# Mutating a minibinder against an AraC family regulator

The starting design was a 66-residue minibinder, modelled with its first strand lying alongside a strand of the target, an AraC family transcriptional regulator from Escherichia.

Target sequence: MTKTQAKLLIYKANKFMQKLDGIDSFSITLLYDNSSLMRKEFHQTHNIDCLNDRLFLPHPVNINLLISQIVTLSGTAECFRCWLIYEGKVKIVINGNNFTSFAQSIFREQGTYDLTLFFDITRRVIVVCDNEYDIDIYTTTY

Starting design: MTIKVTITIDGKSATFEQNADGSIDYDEAQKIYEVLKDYLDDESFAEFILEDFGLKDKDELLRRIQ

A model of the two together, with the target as the first chain:
């Protein structure tokens, strides 16, 4: 990873997080192609593609119902800790006080419902895929 | 109100507090410097902080990281 790429990734990740609600703290960790962290996070992402548990929500989606399903499947409380991979190269760990506001703000800022969240406390991964006519929600334990 | 932020690169970490508008104080910028100094020369670091974190006085920032 070049110095210019590292600077841009930190800037973009921080700007993305500044737009979100319900957050108390977050960490930004740059993942390098040869790091053990990169291999571990990449492996977890690939395992999600083989999920057995699947739910469908038709468009137009009720965002409150979608968030309710994420909460149920993840087992998270409103005071939460989760992480995600930003642009394939940055691990962002998030601690917050209002998961509902956090999830609403992510969907608002992304403009889509695509989202993968890892919940280490409950060892659950939630994958939301925003398709043309419906939303697929996949979940697994890890 | 502030949000606590940690940046980690190559096993080095800095934790700083960021204001709600995205800005930081000069003391917080020094914490970020300790992680980024291996990646950016001082001029490039100062420009990054001024542009991205809302500080205005480049010469003060450069004095603090000396």
């Amino acid at each position: 990873m070049t110095k210019t790429q590292a600077k841009l990734l930190i800037y973009k990740a921080n700007k993305f997080m500044q737009k979100l609600d319900g957050i108390d703290s977050f960490s930004i960790t740059l993942l390098y192609d040869n790091s053990s962290l990169m291999r571990k996070e990449f492996h977890q992402t690939h395992n999600i593609d083989c999920l057995n548990d699947r739910l469908f929500l038709p468009h137009p989606v009720n965002i409150n119902l979608l968030i309710s399903q994420i909460v149920t499947l993840s087992g998270t409380a409103e005071c939460f800790r989760c992480w995600l991979i930003y642009e394939g190269k940055v691990k962002i760990v998030i601690n917050g006080n209002n998961f509902t506001s956090f999830a609403q703000s992510i969907f608002r800022e992304q403009g889509t419902y695509d989202l993968t969240l890892f919940f280490d406390i409950t060892r659950r991964v939630i994958v939301v895929c925003d398709n043309e006519y419906d939303i697929d929600i996949y979940t697994t334990t890890y | 109100m502030t949000i606590k932020v940690t940046i980690t690169i190559d096993g080095k970490s800095a934790t700083f507090e960021q204001n709600a508008d995205g800005s930081i104080d000069y003391d917080e910028a020094q914490k970020i410097y300790e992680v980024l100094k291996d990646y950016l020369d001082d001029e490039s670091f100062a420009e990054f902080i001024l542009e991205d974190f809302g500080l205005k006085d480049k010469d003060e920032l450069l004095r603090r990281i000396q």

Backbone hydrogen bonds joined binder Lys4, Thr6 and Thr8 to the target strand running from Asp24 to Leu30. Beside this pairing, binder Ile3 and Val5 rested on target Phe26, while Ile7, Ile9 and Phe48 gathered around target Ile10. The binder's helices also reached target Lys3 and Tyr32 through Tyr39, and target Tyr11 through Asp52.

All structures and binding effects here were computed, with none measured in an experiment. Each trial mutated the current lead, initially the starting design, and was compared with it.

## Trial 1: I3R and E43M

Together, I3R and E43M were predicted to leave binding about the same. In the binder's first strand, Arg3 gave up isoleucine's contact with target Phe26 and hydrogen-bonded to the backbone of target Met17 and Leu20. Position 43, in the second helix, had no lasting target contact as either residue. Binder Asp38 also gained a backbone hydrogen bond with target Lys3, but neither mutation was kept.

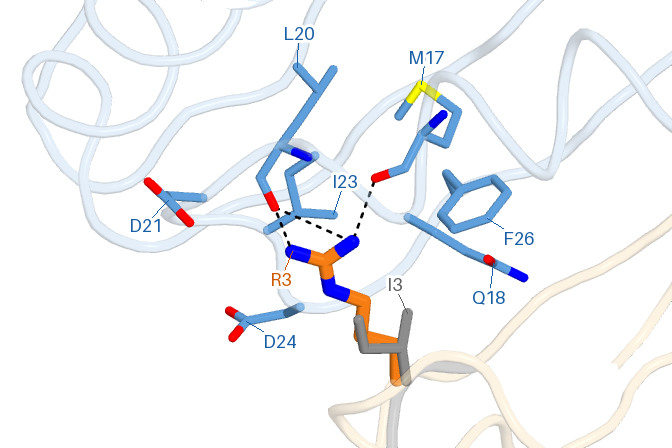
I3R near target Met17, Leu20 and Phe26, with the old side chain in gray, the new one in orange and target residues in blue. Each close-up shows one of several predicted models, with close polar atoms joined by dashes; the discussion ignores those that don't recur across predictions.

## Trial 2: I3R

On its own, I3R made no appreciable difference to predicted binding. Arginine again reached the backbone of target Met17 and Leu20, while binder Gln18 stopped packing against target Gln18. Arginine's tip suits exposed backbone carbonyls, but the new bonds may only have repaid the lost packing. The starting design remained the current lead.

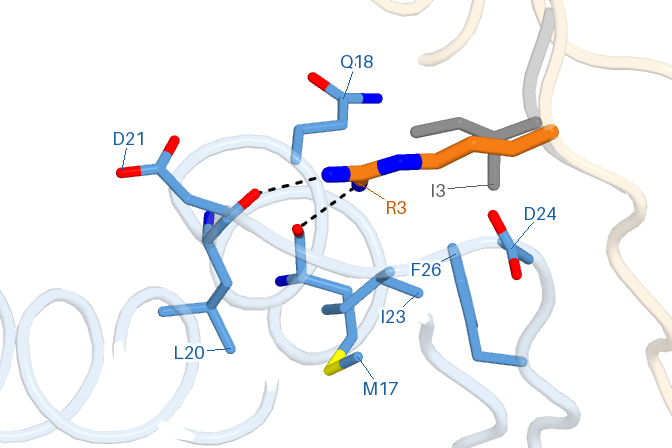
I3R among target Met17, Leu20, Ile23 and Phe26.

## Trial 3: Y39Q

Binding was predicted to hold steady with Y39Q. Tyr39, in the binder's first helix, had leaned on target Lys3 and hydrogen-bonded to target Tyr32, whereas glutamine only grazed Lys3. Those tyrosine contacts apparently contributed little. The mutation was not adopted.

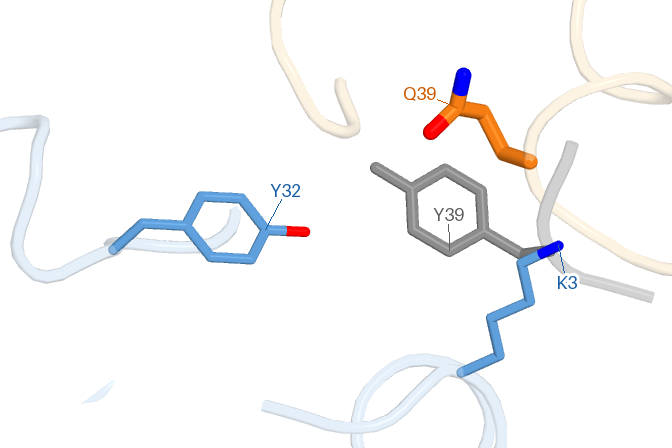
Y39Q beside target Lys3 and Tyr32.

## Trial 4: G22Y

G22Y was predicted to impair binding severely. Gly22 sat in a binder loop, just brushing target Gln18, and the tyrosine variant could not be placed reliably on the target. Glycine allows backbone angles that other residues resist, so tyrosine may have strained the loop, or simply lacked room. Glycine stayed.

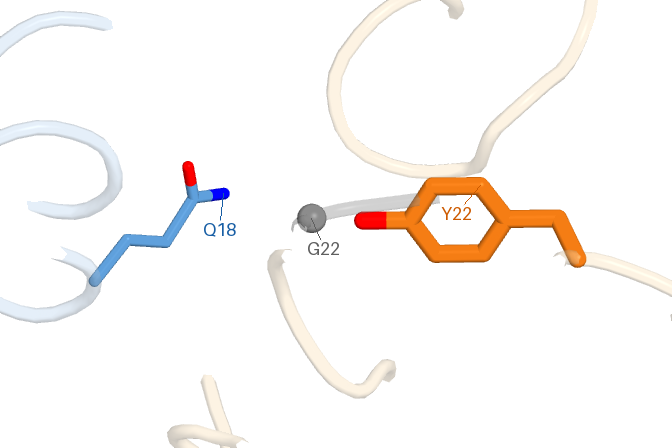
G22Y near target Gln18, with the variant laid onto the earlier design's pose.

## Trial 5: D52F

With D52F, predicted binding was essentially unchanged. Asp52, in the binder's second helix, had packed against target Tyr11 and made a backbone hydrogen bond with target Lys15. Phenylalanine kept only the Tyr11 contact. Offering that tyrosine an aromatic partner brought no net benefit, and the mutation was set aside.

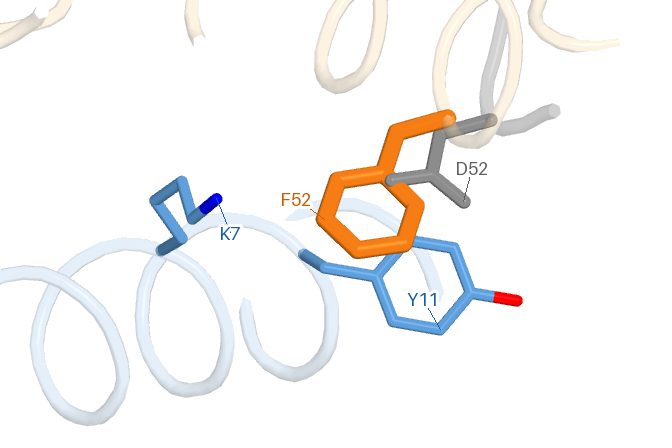
D52F alongside target Lys7 and Tyr11.

## Trial 6: D52N

D52N was predicted to improve binding. Like phenylalanine, asparagine stayed against target Tyr11 and lost the bond with Lys15, so the contacts do not explain the gain. Removing the charge was not sufficient either, since phenylalanine had done that too. The site may prefer a side chain that is both neutral and small, with a polar end. This variant became the current lead.

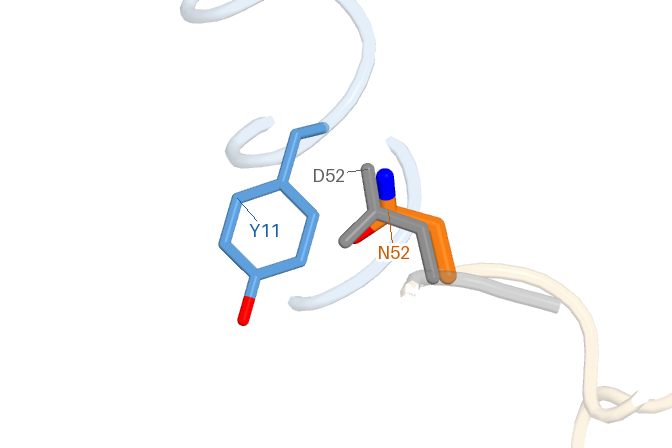
D52N next to target Tyr11.

## Trial 7: K4L and F53R

The combination of K4L and F53R was predicted to impair binding sharply. Leu4 preserved the strand's backbone bonds with target Asp24 and Phe26 and added packing on Ser25. In the binder's second helix, Phe53 had rested against target Asn14, but arginine found no stable partner.

Nearby, binder Phe48 shifted from target Lys7 to Tyr11, Asn52 left Tyr11, and Asp10 stopped packing on target Tyr32. Replacing a hydrophobic ring with a charge may have unsettled the helix, though K4L could share the blame. Both mutations were dropped.

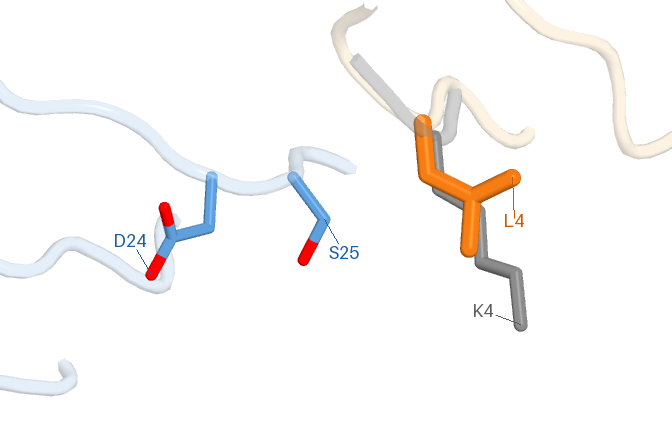
K4L beside target Asp24 and Ser25.

## Trial 8: I3R

Added to the Asn52 design, I3R was again predicted to have little effect on binding. Arginine exchanged target Phe26 for the backbone of Met17 and Leu20, this time also lying against Asp24. Packing between the binder's Gln18 and the target's was lost once more. The trade still looked even, and Ile3 remained.

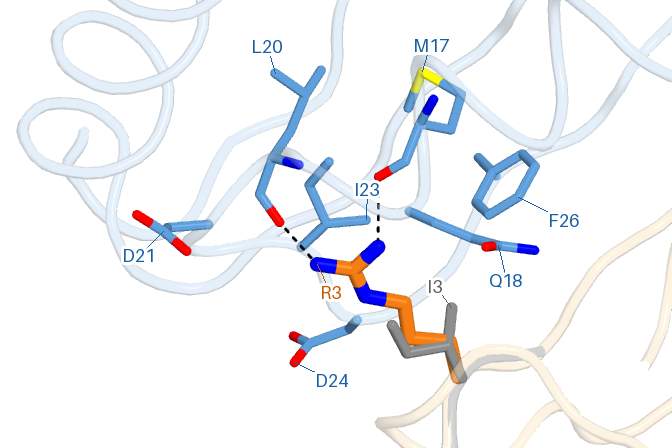
I3R with target Met17, Leu20, Asp24 and Phe26.

## Trial 9: T6S and I7A

A large impairment of binding was predicted for T6S with I7A. Both lay in the binder's pairing strand, where Thr6 had bonded through its backbone to target Phe26 and Ile28 and packed on Ser27, and Ile7 had touched target Ile10. The variant had no dependable modelled position.

Threonine and isoleucine branch at the beta carbon, which favors strands, so trimming both may have weakened the strand as well as its packing. Their individual effects could not be separated, and neither mutation was retained.

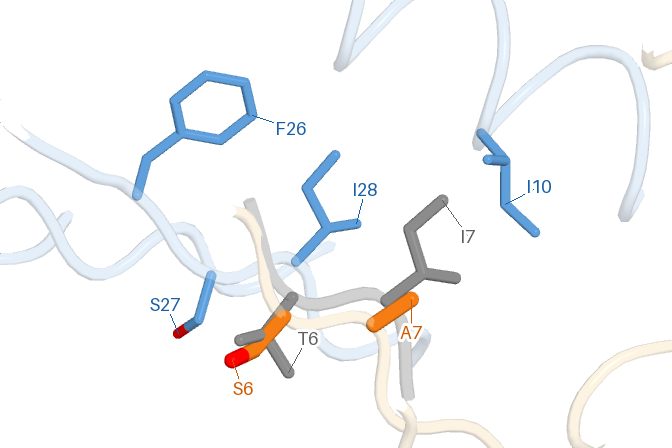
T6S and I7A near target Ile10, Phe26, Ser27 and Ile28.

## Trial 10: F53M

F53M was predicted to impair binding. Methionine made only glancing contact with target Asn14, where phenylalanine had packed, and binder Ile9 lost touch with target Tyr32. Since arginine had also failed to hold Asn14, a flat, rigid ring may fit here better than a flexible chain, even a hydrophobic one. The current lead kept Phe53.

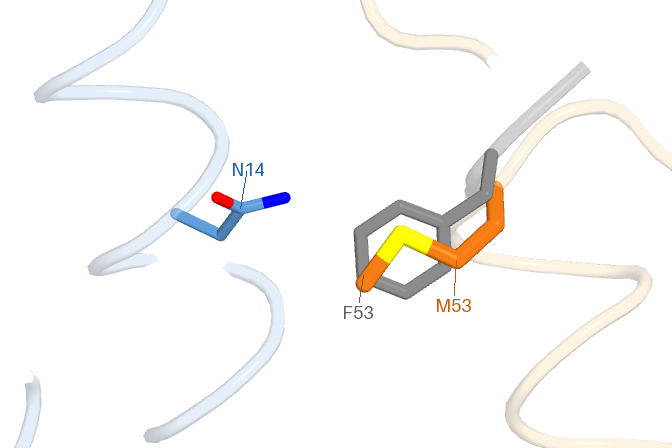
F53M beside target Asn14.

## Trial 11: I3K and S44E

Pairing I3K with S44E was predicted to improve binding. The binder's new Lys3 lay against target Ile23 and Asp24 instead of Phe26, and packing between the two Gln18 residues disappeared. In the binder's second helix, Ser44 had lacked a regular partner, but Glu44 formed a salt bridge with the target's Lys3.

Both mutations put a charge near an opposite one on the target, a plausible source of the gain, although neither was tested alone. Both entered the current lead.

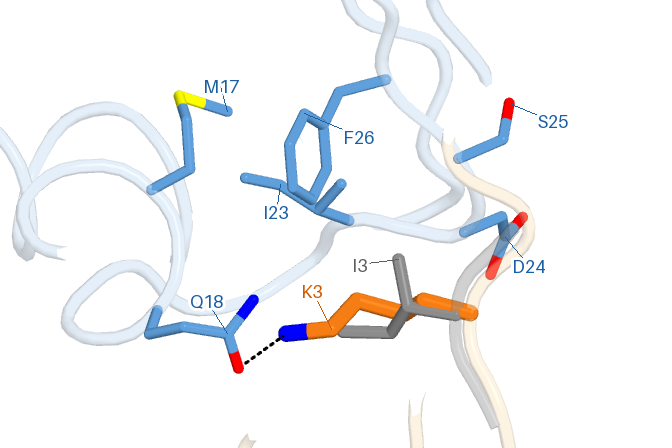
I3K near target Ile23, Asp24 and Phe26.

## Trial 12: K3R and Y39W

Binding was predicted to improve when K3R and Y39W were made together. Binder Arg3 kept the contact with target Ile23, left Asp24 and hydrogen-bonded to the backbone of Met17 and Leu20. Binder Tyr39 had by now been only skimming target Lys3 and Tyr32. Tryptophan spread across target Lys3, Ala6, Lys7 and Ile10 and made a backbone hydrogen bond with Lys3. Meanwhile, binder Leu40 moved from target Lys7 to Lys3, and Ile9 lost its contact with target Leu30.

A broad indole ring suits this helix face, where lysine stems, alanine and isoleucine provide a hydrocarbon surface. That makes Trp39 an appealing explanation, but it was not tested separately, and arginine had previously been compared only with isoleucine. Both mutations were carried forward.

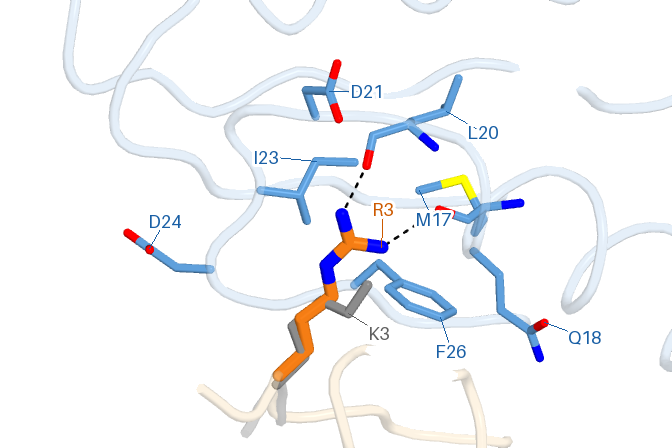
K3R among target Met17, Leu20, Ile23 and Asp24.

## Trial 13: L40N

The prediction for L40N was impaired binding. In the loop between the binder's first two helices, asparagine traded leucine's packing on target Lys3 for a hydrogen bond to Lys7. Binder Trp39 lost target Lys7 and Ile10, and the Glu44 salt bridge broke.

Binder Ile9 regained target Leu30 and Gly22 formed a backbone bond with target Gln18, but these evidently did not compensate. Leucine probably helped position its neighbors, and it was kept.

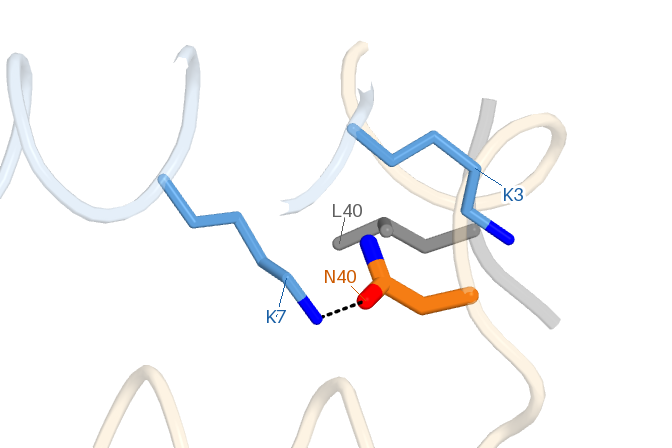
L40N near target Lys3 and Lys7.

## Trial 14: S23T and I65E

S23T and I65E together were predicted to impair binding greatly. Neither binder position, 23 in a loop or 65 in the third helix, consistently touched the target before or after. Binder Phe48 lost target Lys7, while Asn52 gained hydrogen bonds involving backbone atoms with target Tyr11 and Lys15.

These shifts hardly explain so large a drop. A charge at position 65 might have disturbed the binder's own hydrophobic packing, but S23T could also have contributed. The pair was discarded.

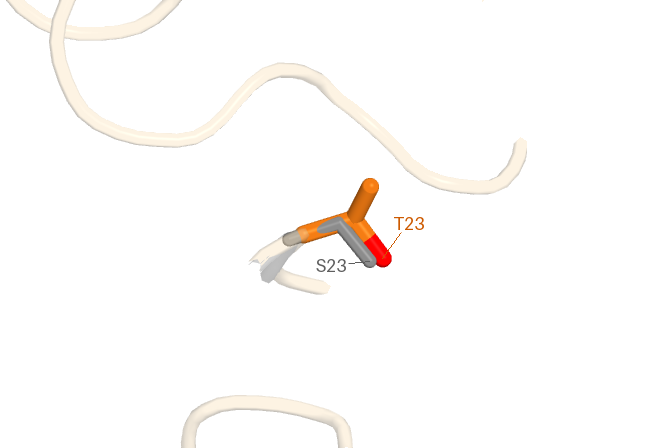
S23T, with no target residue close enough to be drawn.

## Trial 15: T6L

Predicted binding was heavily impaired by T6L. Leucine retained the backbone bonds with target Phe26 and Ile28 and the packing on Ser27, so the contacts leave the loss unexplained. Threonine's beta branching may support the binder strand, and its compact, polar side chain may better suit the neighboring target serine. Thr6 stayed.

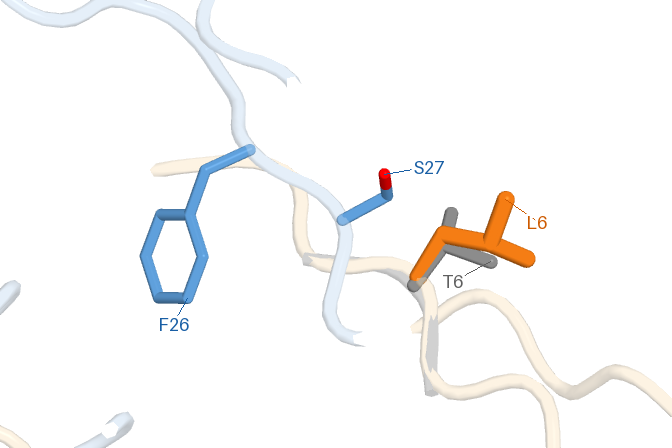
T6L beside target Phe26 and Ser27.

## Trial 16: T6Y and E44Q

T6Y with E44Q was predicted to impair binding by a wide margin, and the variant gave no trustworthy bound arrangement. Tyrosine put a bulky ring in the middle of the pairing strand, while glutamine removed the charge that had bridged to target Lys3. Either could have mattered, though every variant lacking Thr6 had fared badly. Neither mutation was kept.

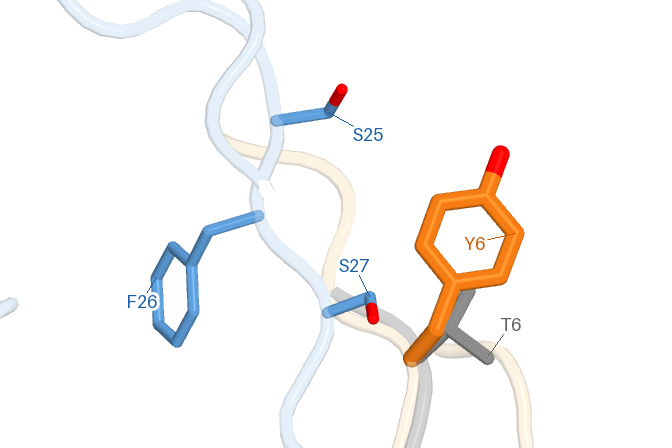
T6Y near target Ser25, Phe26 and Ser27.

## The final design

The best design came from trial 12 and differed from the start by I3R, Y39W, S44E and D52N. It was predicted to bind far better than the starting design, with a confidently modelled interface.

Final design: MTRKVTITIDGKSATFEQNADGSIDYDEAQKIYEVLKDWLDDEEFAEFILENFGLKDKDELLRRIQ

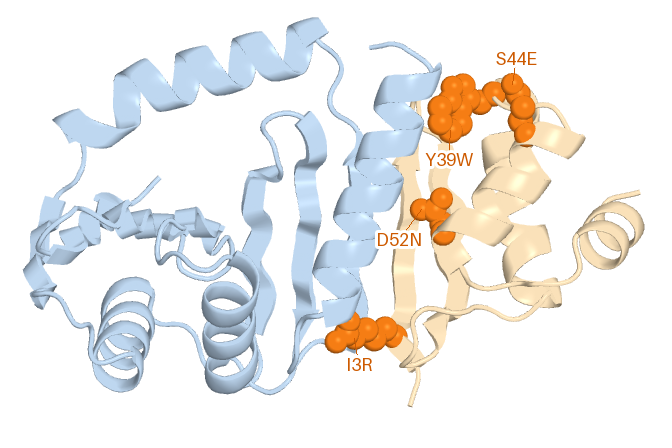
The final complex, with the target in pale blue, the binder in pale orange and side chains that differ from the start as orange spheres.

## What this target wants from a binder

The predictions favor a binder strand paired with target Asp24 to Leu30 through positions 4, 6 and 8, with threonine at 6. Hydrophobic side chains accompany it, with Val5 on target Phe26 and Ile9 and Phe48 on target Ile10. Arg3 can reach the backbone of target Met17 and Leu20, though it offered no predicted advantage over isoleucine alone.

Against the target's first helix, the favored arrangement has a broad aromatic ring at binder position 39, leucine at 40 and an acid at 44 facing target Lys3. The support for Trp39 and Glu44 comes from paired mutations. Farther along, the predictions prefer a small neutral amide at 52 against target Tyr11 and phenylalanine at 53 against target Asn14.

They argue against replacing Thr6, putting bulk at Gly22, making position 40 polar or swapping Phe53 for a flexible chain. They also counsel care away from the interface, where one pair of mutations caused a large predicted loss without touching the target.